# Reading a minibinder interface on PilZ

The starting design is an 81-residue minibinder that lays two helices against the pilus assembly protein PilZ from Alteromonadaceae.

Target sequence: MEAIPLEFRSVQDLYKSYMAFLPEGGLFIETSRQYEMEYELELDVLVPNAIDSLKVTGKVCWINPVSASSATPQGIGVVFTEDKQHLKDRIETMLGGLLNSSEPTFTM

Starting binder sequence: NPPPDARFMKLFRMLDPEDKLKFGKEMLKLIRNYTYLMLKIRKEGGMTEETRKEYEQFEKDYEEFMKRFEKVVEKAKRAQQ

The predicted pose of the binder on its target:
């Protein structure tokens, strides 16, 4: 299983990547690598100000191919499928009130 | 317009948790369908008659989803007043 390390340097960066409308949670990952829909992978996520990363298993549920006119960069949306370390809860706690913001994210 | 859009998320935040679960799952299905269609169009080097019809069907499905979704949001707004 492929593992992708992700480091979020600010809460705003985390907010922009977080796919909050997904009940299981998810993250948009900016990448030029080619993935297939439903590809299973591991995310190794360092949230802002954390010392240790958290691991989650997910699968590709959305692909944004290269687009010169898109506000959303090239990348993939990954929905969480196995979240043993409770990354979803950690992210949502850290985002707090930003989850109710109307500020756009990468996926919306 | 690709889903989800800013209008969806603004209104989505107004739903109670049970409706968020329902409409979040439905939006995931729409995003998957949209992605598969866009990848097919890209692989074929542009839109064909078949994918034009598929895109039109997707837009109809999205519009019907948004109508159902917005109706629930309006009910939630009235309950908060």

Every structure and every change in binding here is computed, and none is measured in the lab.

The binder's P4, F8, M9, F12, M27 and I31 gather around F21, in a target loop. Its first helix also reaches toward the target's C-terminal end through M9 and R13. Its second helix runs past the target's L22 and P23, across the strand carrying C61, W62 and I63, and alongside M37 and E38.

Swaps always name binder residues. Each round is compared with the reference, the best design so far.

## Round 1

Q: Binder M27 rests on target F21, R32 meets target M37 and C61 and forms a salt bridge with E38, and T35 touches target M37, W62 and I63. What do M27A, R32W and T35I do together?

A: The variant is predicted to bind far more weakly and is dropped. No reliable pose emerges, so its contacts are unknown. Lost packing, lost charge and added bulk are all plausible causes.

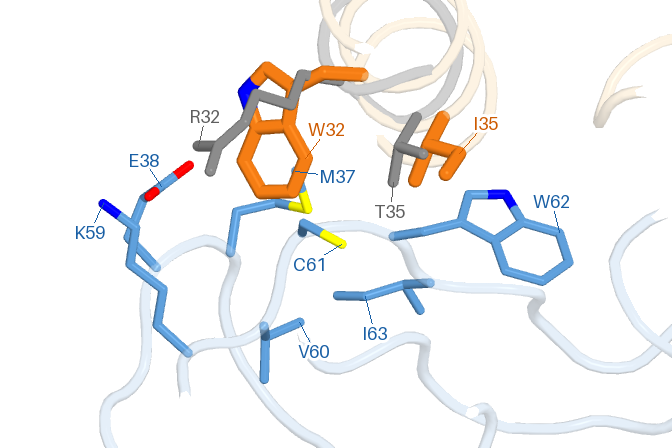
R32W and T35I, overlaid on the earlier pose near target M37, E38 and C61 to I63, with old side chains gray, new ones orange and target residues blue. Here and below, any dashes link polar atoms that lie close in one sampled model; some don't hold up in repeat predictions, and the text doesn't count them.

## Round 2

Q: P4, in the binder's opening loop, touches target F21, T107 and M108. What follows from P4V?

A: Predicted binding is essentially unchanged, and the reference stays. Valine keeps only the F21 contact, while binder R13 shifts its packing from target S101 to L99. This position apparently need not reach the target's tail.

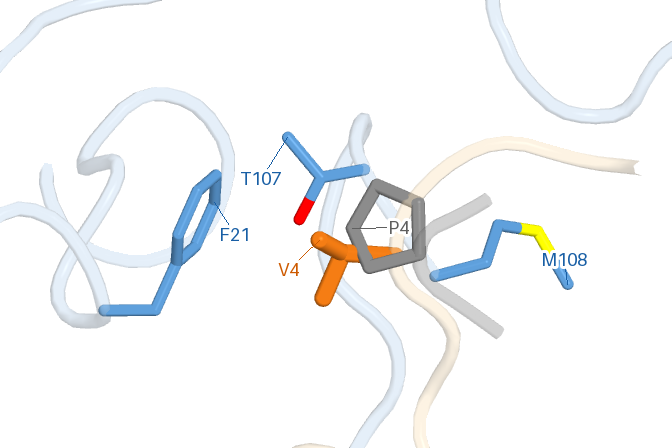
P4V beside target F21, T107 and M108.

## Round 3

Q: Binder A6 has no steady partner, while R32 pairs with target E38 but also lies near the positive K59. How do A6E and R32K fare?

A: The pair outperforms the reference in silico and is carried forward. K32 keeps target M37, C61 and the salt bridge without the close approach to K59. E6 finds no steady partner yet, and binder R13 loses a hydrogen bond to the backbone of target L99. Less repulsion may explain the gain, though neither swap is tested alone.

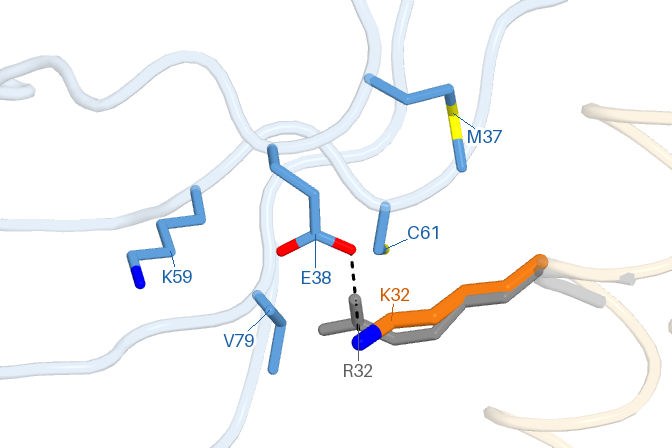
R32K among target M37, E38, K59 and C61.

## Round 4

Q: Binder M9 lies against target F21 and M108, and L28 against target L22 and C61. What happens with M9W and L28N?

A: The combination is predicted to be very damaging, with no dependable placement on the target, and is discarded. Tryptophan may crowd its site, or polar asparagine may suit a hydrophobic patch poorly.

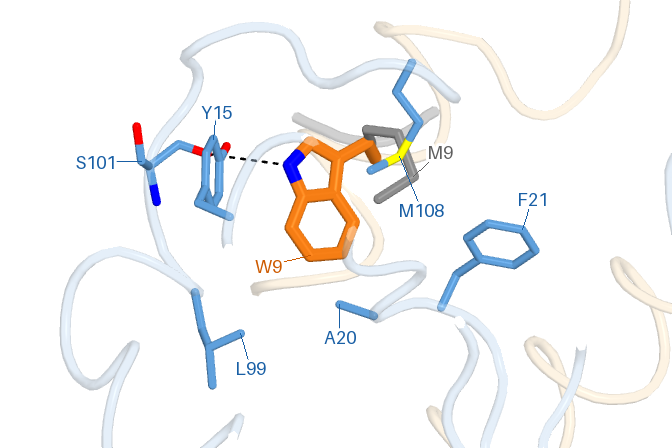
M9W near target F21, L99 and M108.

## Round 5

Q: Binder R13 touches target N100 and hydrogen-bonds to the S101 backbone, K20 has no steady contact, and K32 pairs with target E38. What comes of R13N, K20T and K32M?

A: Predicted binding is sharply reduced, so the reference holds. The complex is too uncertain to read. Three positive charges disappear, and the one facing target E38 is a reasonable suspect, since methionine cannot form a salt bridge.

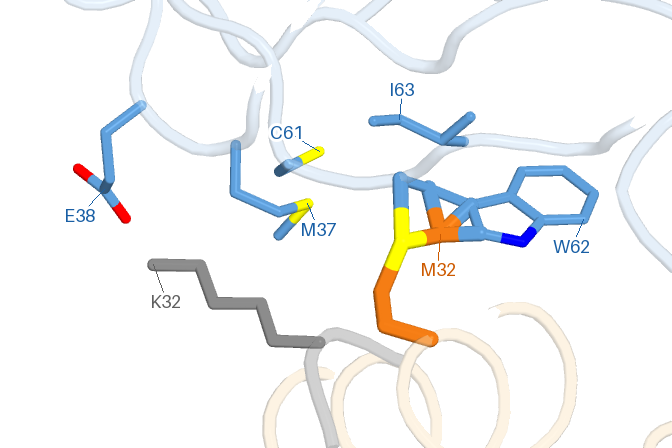
K32M near target M37, E38 and C61.

## Round 6

Q: Binder G24 grazes target F21, L22 and P23, with L28 one turn along on target L22 and C61. What is the effect of G24W and L28R?

A: This variant underperforms badly in silico, yields no trustworthy pose and is set aside. Glycine may be what lets the helix approach the target loop so closely, and arginine brings charge to a nonpolar patch. Either swap could be responsible.

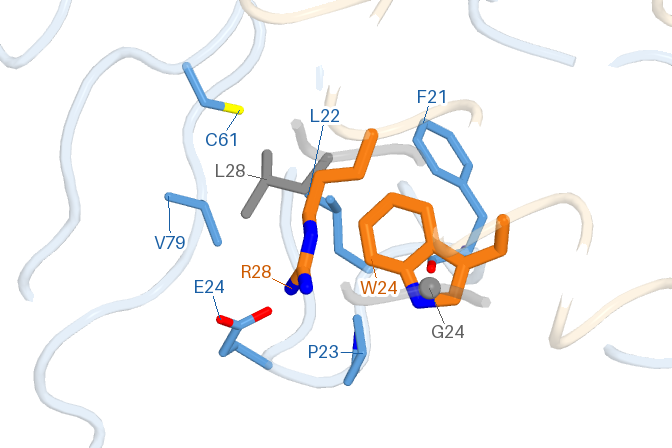
G24W and L28R near target F21, L22, P23 and C61.

## Round 7

Q: F23, in the binder's second helix, makes no steady contact with the target. Does F23A matter?

A: Yes: the variant is predicted to bind more tightly and becomes the reference. Alanine makes no steady contact either, so the contacts do not explain the gain. It favors helices and might help the binder hold its shape.

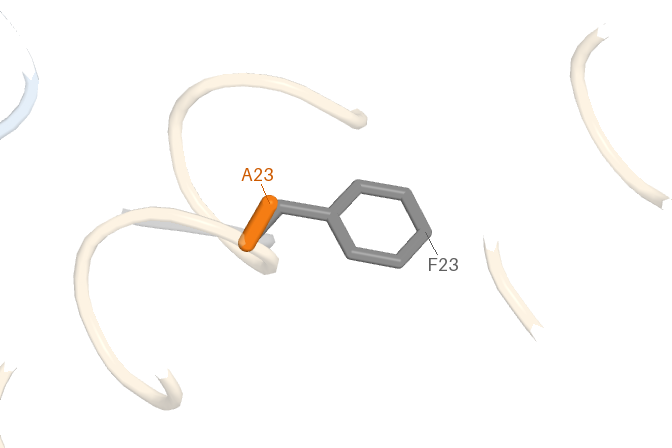
F23A, with no target residue close enough to draw.

## Round 8

Q: Binder T35 sits against target M37, W62 and I63. What does T35S, which removes a methyl group, change?

A: The swap is predicted to be tolerated, with no clear gain, so threonine stays. Serine keeps M37 and W62 and trades packing on I63 for a hydrogen bond to its backbone. Binder R42 loses touch with target P65. The gains and losses may simply cancel.

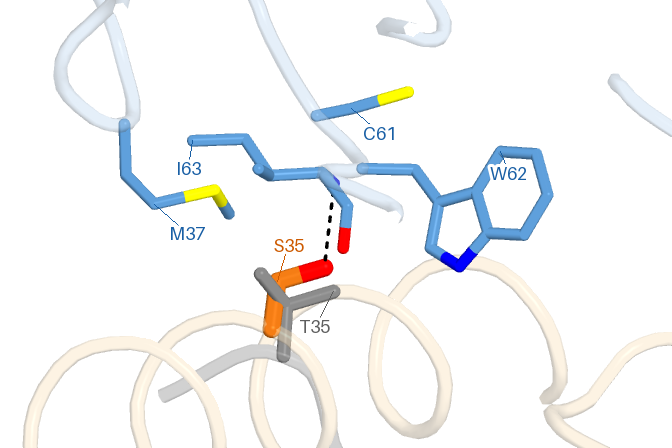
T35S beside target M37, W62 and I63.

## Round 9

Q: Binder L21 touches target P23, L30 has no steady partner, and Y36 lies on target M37. Where do L21E, L30A and Y36R lead?

A: Predicted binding is improved, and all three enter the reference. E21 still touches target P23, A30 has no steady contact, and R36 keeps target M37 while adding a salt bridge to E38. Binder L28 now reaches target V79, and R13 gives up target N100 and S101, resting on S102 instead. The salt bridge is a tempting explanation, but nothing here isolates it.

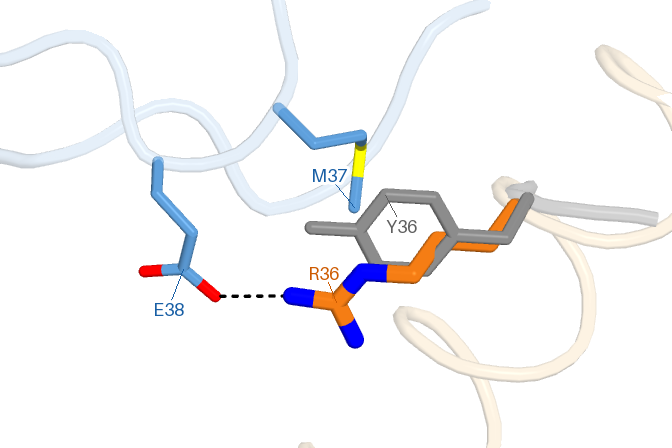
Y36R beside target M37 and E38.

## Round 10

Q: Binder R13 rests on target S102, and L39 on target I63. How does the design respond to R13K with L39Y?

A: It is predicted to bind much more weakly, and the reference stands. K13 hydrogen-bonds to the backbone of target S101, but Y39 has no steady contact. The larger, more polar tyrosine may be unable to sit where leucine meets target I63.

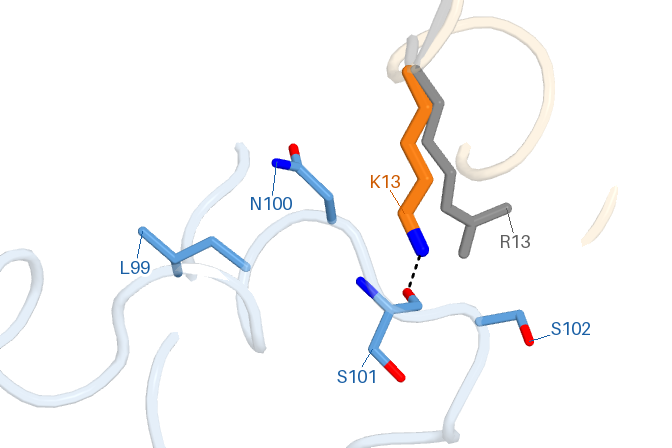
R13K near target L99, N100, S101 and S102.

## Round 11

Q: Binder G24 skims the target's F21 loop, K25 touches target P23, and T35 faces target M37, W62 and I63. What about G24Y, K25Q and T35F?

A: The set is predicted to be severely damaging and is not kept. No convincing pose is found. Aromatic rings replace two small residues that lie close to the target, so crowding is plausible, although K25Q could contribute.

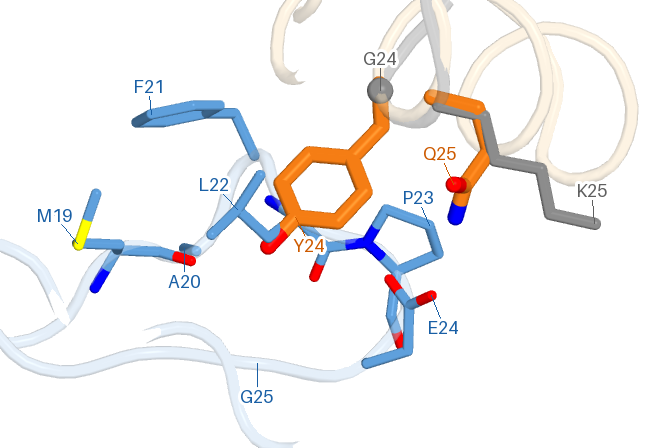
G24Y and K25Q, overlaid on the earlier pose near target F21, L22 and P23.

## Round 12

Q: D5, in the binder's opening loop, only brushes target M108. What does D5Y bring?

A: Predicted binding is reduced, and aspartate stays. Tyrosine does pack against target M108, and binder R13 regains its hydrogen bond to the target's S101 backbone. However, binder P4 leaves target F21, and E6 loses a contact it has acquired with target M108. The ring may rearrange the loop, or the aspartate may be useful for capping the start of the first helix.

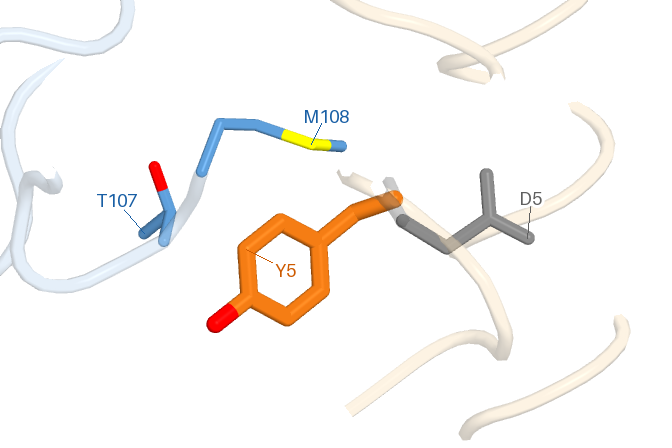
D5Y beside target T107 and M108.

## Round 13

Q: Binder F12 meets target F21, E21 meets target P23, and L28 covers target L22, C61 and V79. What results from F12L, E21V and L28A?

A: The variant underperforms by a wide margin in silico and is dropped. L12 and V21 keep their partners, but A28 hardly reaches even target L22. Binder K32 comes near target K59, E6 leaves target M108, and R13 picks up target N100. Emptying the hydrophobic patch under position 28 is the likeliest cause, though it is not tested alone.

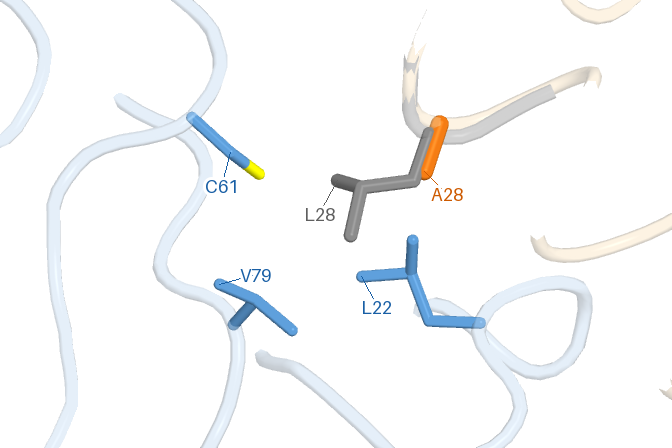
L28A facing target L22, C61 and V79.

## Round 14

Q: Binder R13 still rests on target S102. What does R13K do by itself?

A: Predicted binding is about the same, and arginine is retained. Lysine again exchanges that contact for a hydrogen bond to the backbone of target S101. Since this swap is harmless alone, the loss in round 10 points to L39Y, by itself or in combination.

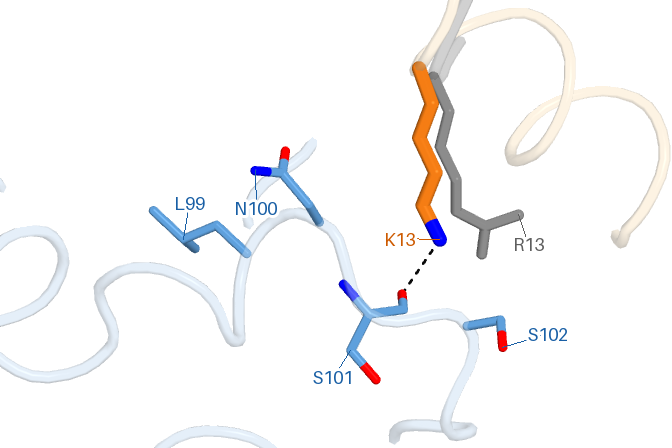
R13K near target S101 and S102.

## Round 15

Q: Binder E6 touches target M108, F8 touches target F21, and R36 lies on target M37 while pairing with E38. How do E6D, F8Y and R36E play out?

A: Predicted binding is greatly reduced, leaving the reference in place. D6 has no steady contact, Y8 only grazes target F21, and E36 keeps target M37 but loses the salt bridge. An acid near the target's acidic E38 may be unfavorable, though the other swaps could share the blame.

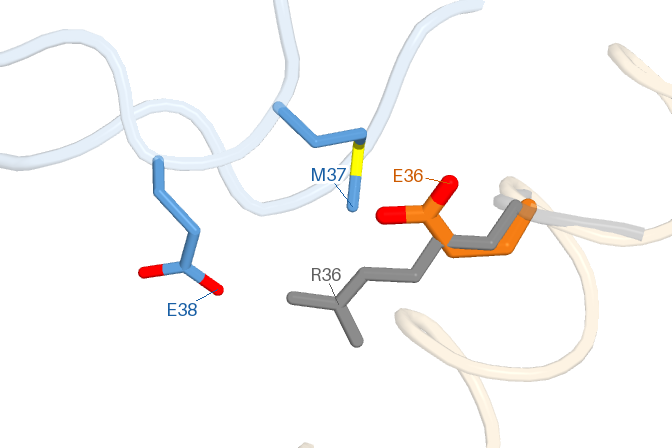
R36E beside target M37 and E38.

## Round 16

Q: Binder F8 belongs to the cluster around target F21. What happens with F8M?

A: The swap is predicted to be tolerated, but offers no advantage and is not adopted. Methionine makes no steady contact, and binder E6 lets go of target M108. Both contacts look dispensable, so their weakening is unlikely to explain round 15.

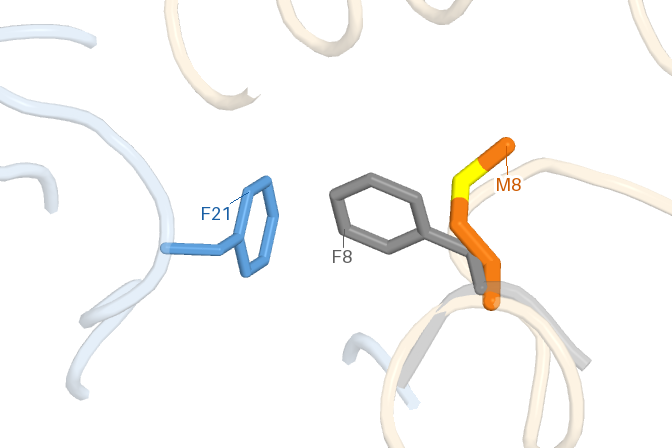
F8M near target F21.

## Round 17

Q: Binder E21 lies against target P23. What is the effect of E21F?

A: The variant performs on a par with the reference in silico, so glutamate remains. Phenylalanine touches the same proline. Leucine, glutamate, valine and phenylalanine all make this contact, suggesting an undemanding position.

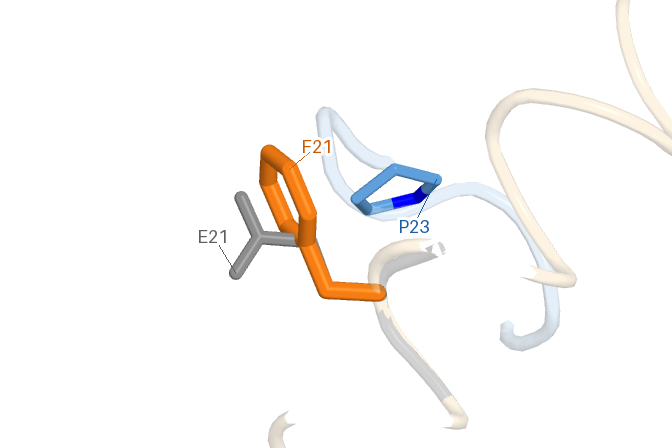
E21F beside target P23.

## Round 18

Q: Binder R36 packs against target M37 and forms a salt bridge with E38. What does R36L do?

A: Predicted binding is practically unchanged, and the reference is kept. Leucine retains M37 without the salt bridge. That bridge therefore seems optional, which weakens it as the explanation for round 9. If R36E does harm in round 15, adding a negative charge is a likelier reason than removing a positive one.

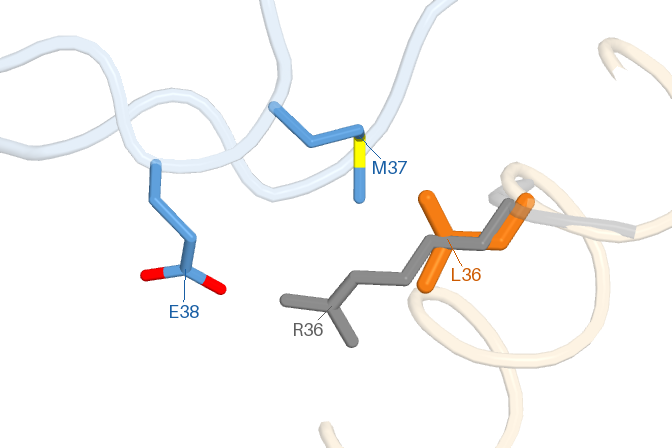
R36L beside target M37 and E38.

## Round 19

Q: Binder F12 contacts target F21, R13 contacts target S102, and T35 contacts target M37, W62 and I63. What follows from F12M, R13Q and T35Y?

A: The variant is predicted to bind far more weakly, gives no credible pose and is discarded. Every variant with a larger residue at position 35 ends this way, which suggests limited room, but each also carries other swaps.

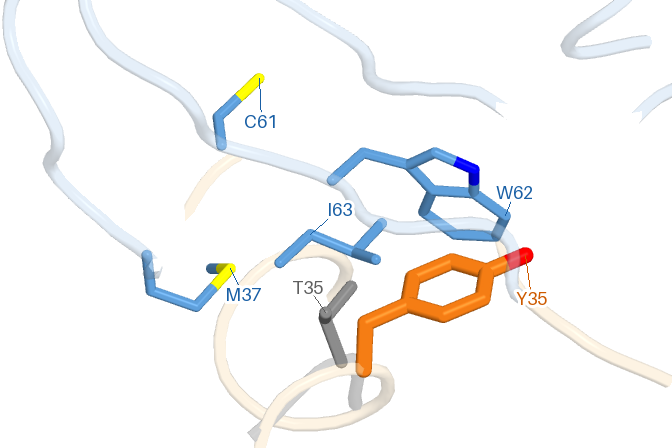
T35Y, overlaid on the earlier pose near target M37, W62 and I63.

## The resulting design

The best design is the reference from round 9, carrying A6E, L21E, F23A, L30A, R32K and Y36R. It is predicted to bind far more tightly than the starting design, and its modelled interface is confident.

Final binder sequence: NPPPDERFMKLFRMLDPEDKEKAGKEMLKAIKNYTRLMLKIRKEGGMTEETRKEYEQFEKDYEEFMKRFEKVVEKAKRAQQ

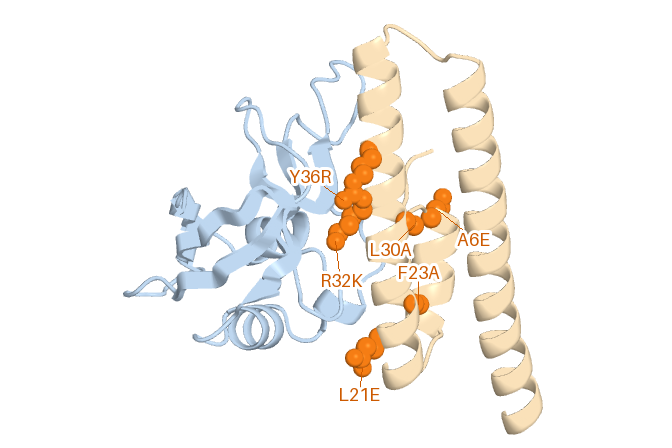
The final complex, with the target pale blue, the binder pale orange and side chains that differ from the start as orange spheres.

## What this target wants from a binder

The predictions favor hydrophobic side chains around target F21, supplied by binder M9, F12, M27 and I31, with F8 apparently less important. They favor leucine at binder position 28, covering target L22, C61 and V79, and at position 39, against target I63. Between these, lysine at 32 reaches target E38 while keeping clear of K59. Small residues appear to suit the close approaches: glycine at 24, and threonine or serine at 35.

The edges allow more choice. Binder position 4 accepts proline or valine, 13 arginine or lysine, 21 glutamate or phenylalanine, and 36 arginine or leucine. Away from the contacts, alanine is favored over phenylalanine at 23.

The predictions argue against tyrosine at binder position 5 and probably at 39. They also caution against bulk at 24 or 35, a small or polar residue at 28, an uncharged residue at 32 and an acid at 36, though these warnings rest on swaps made in combination.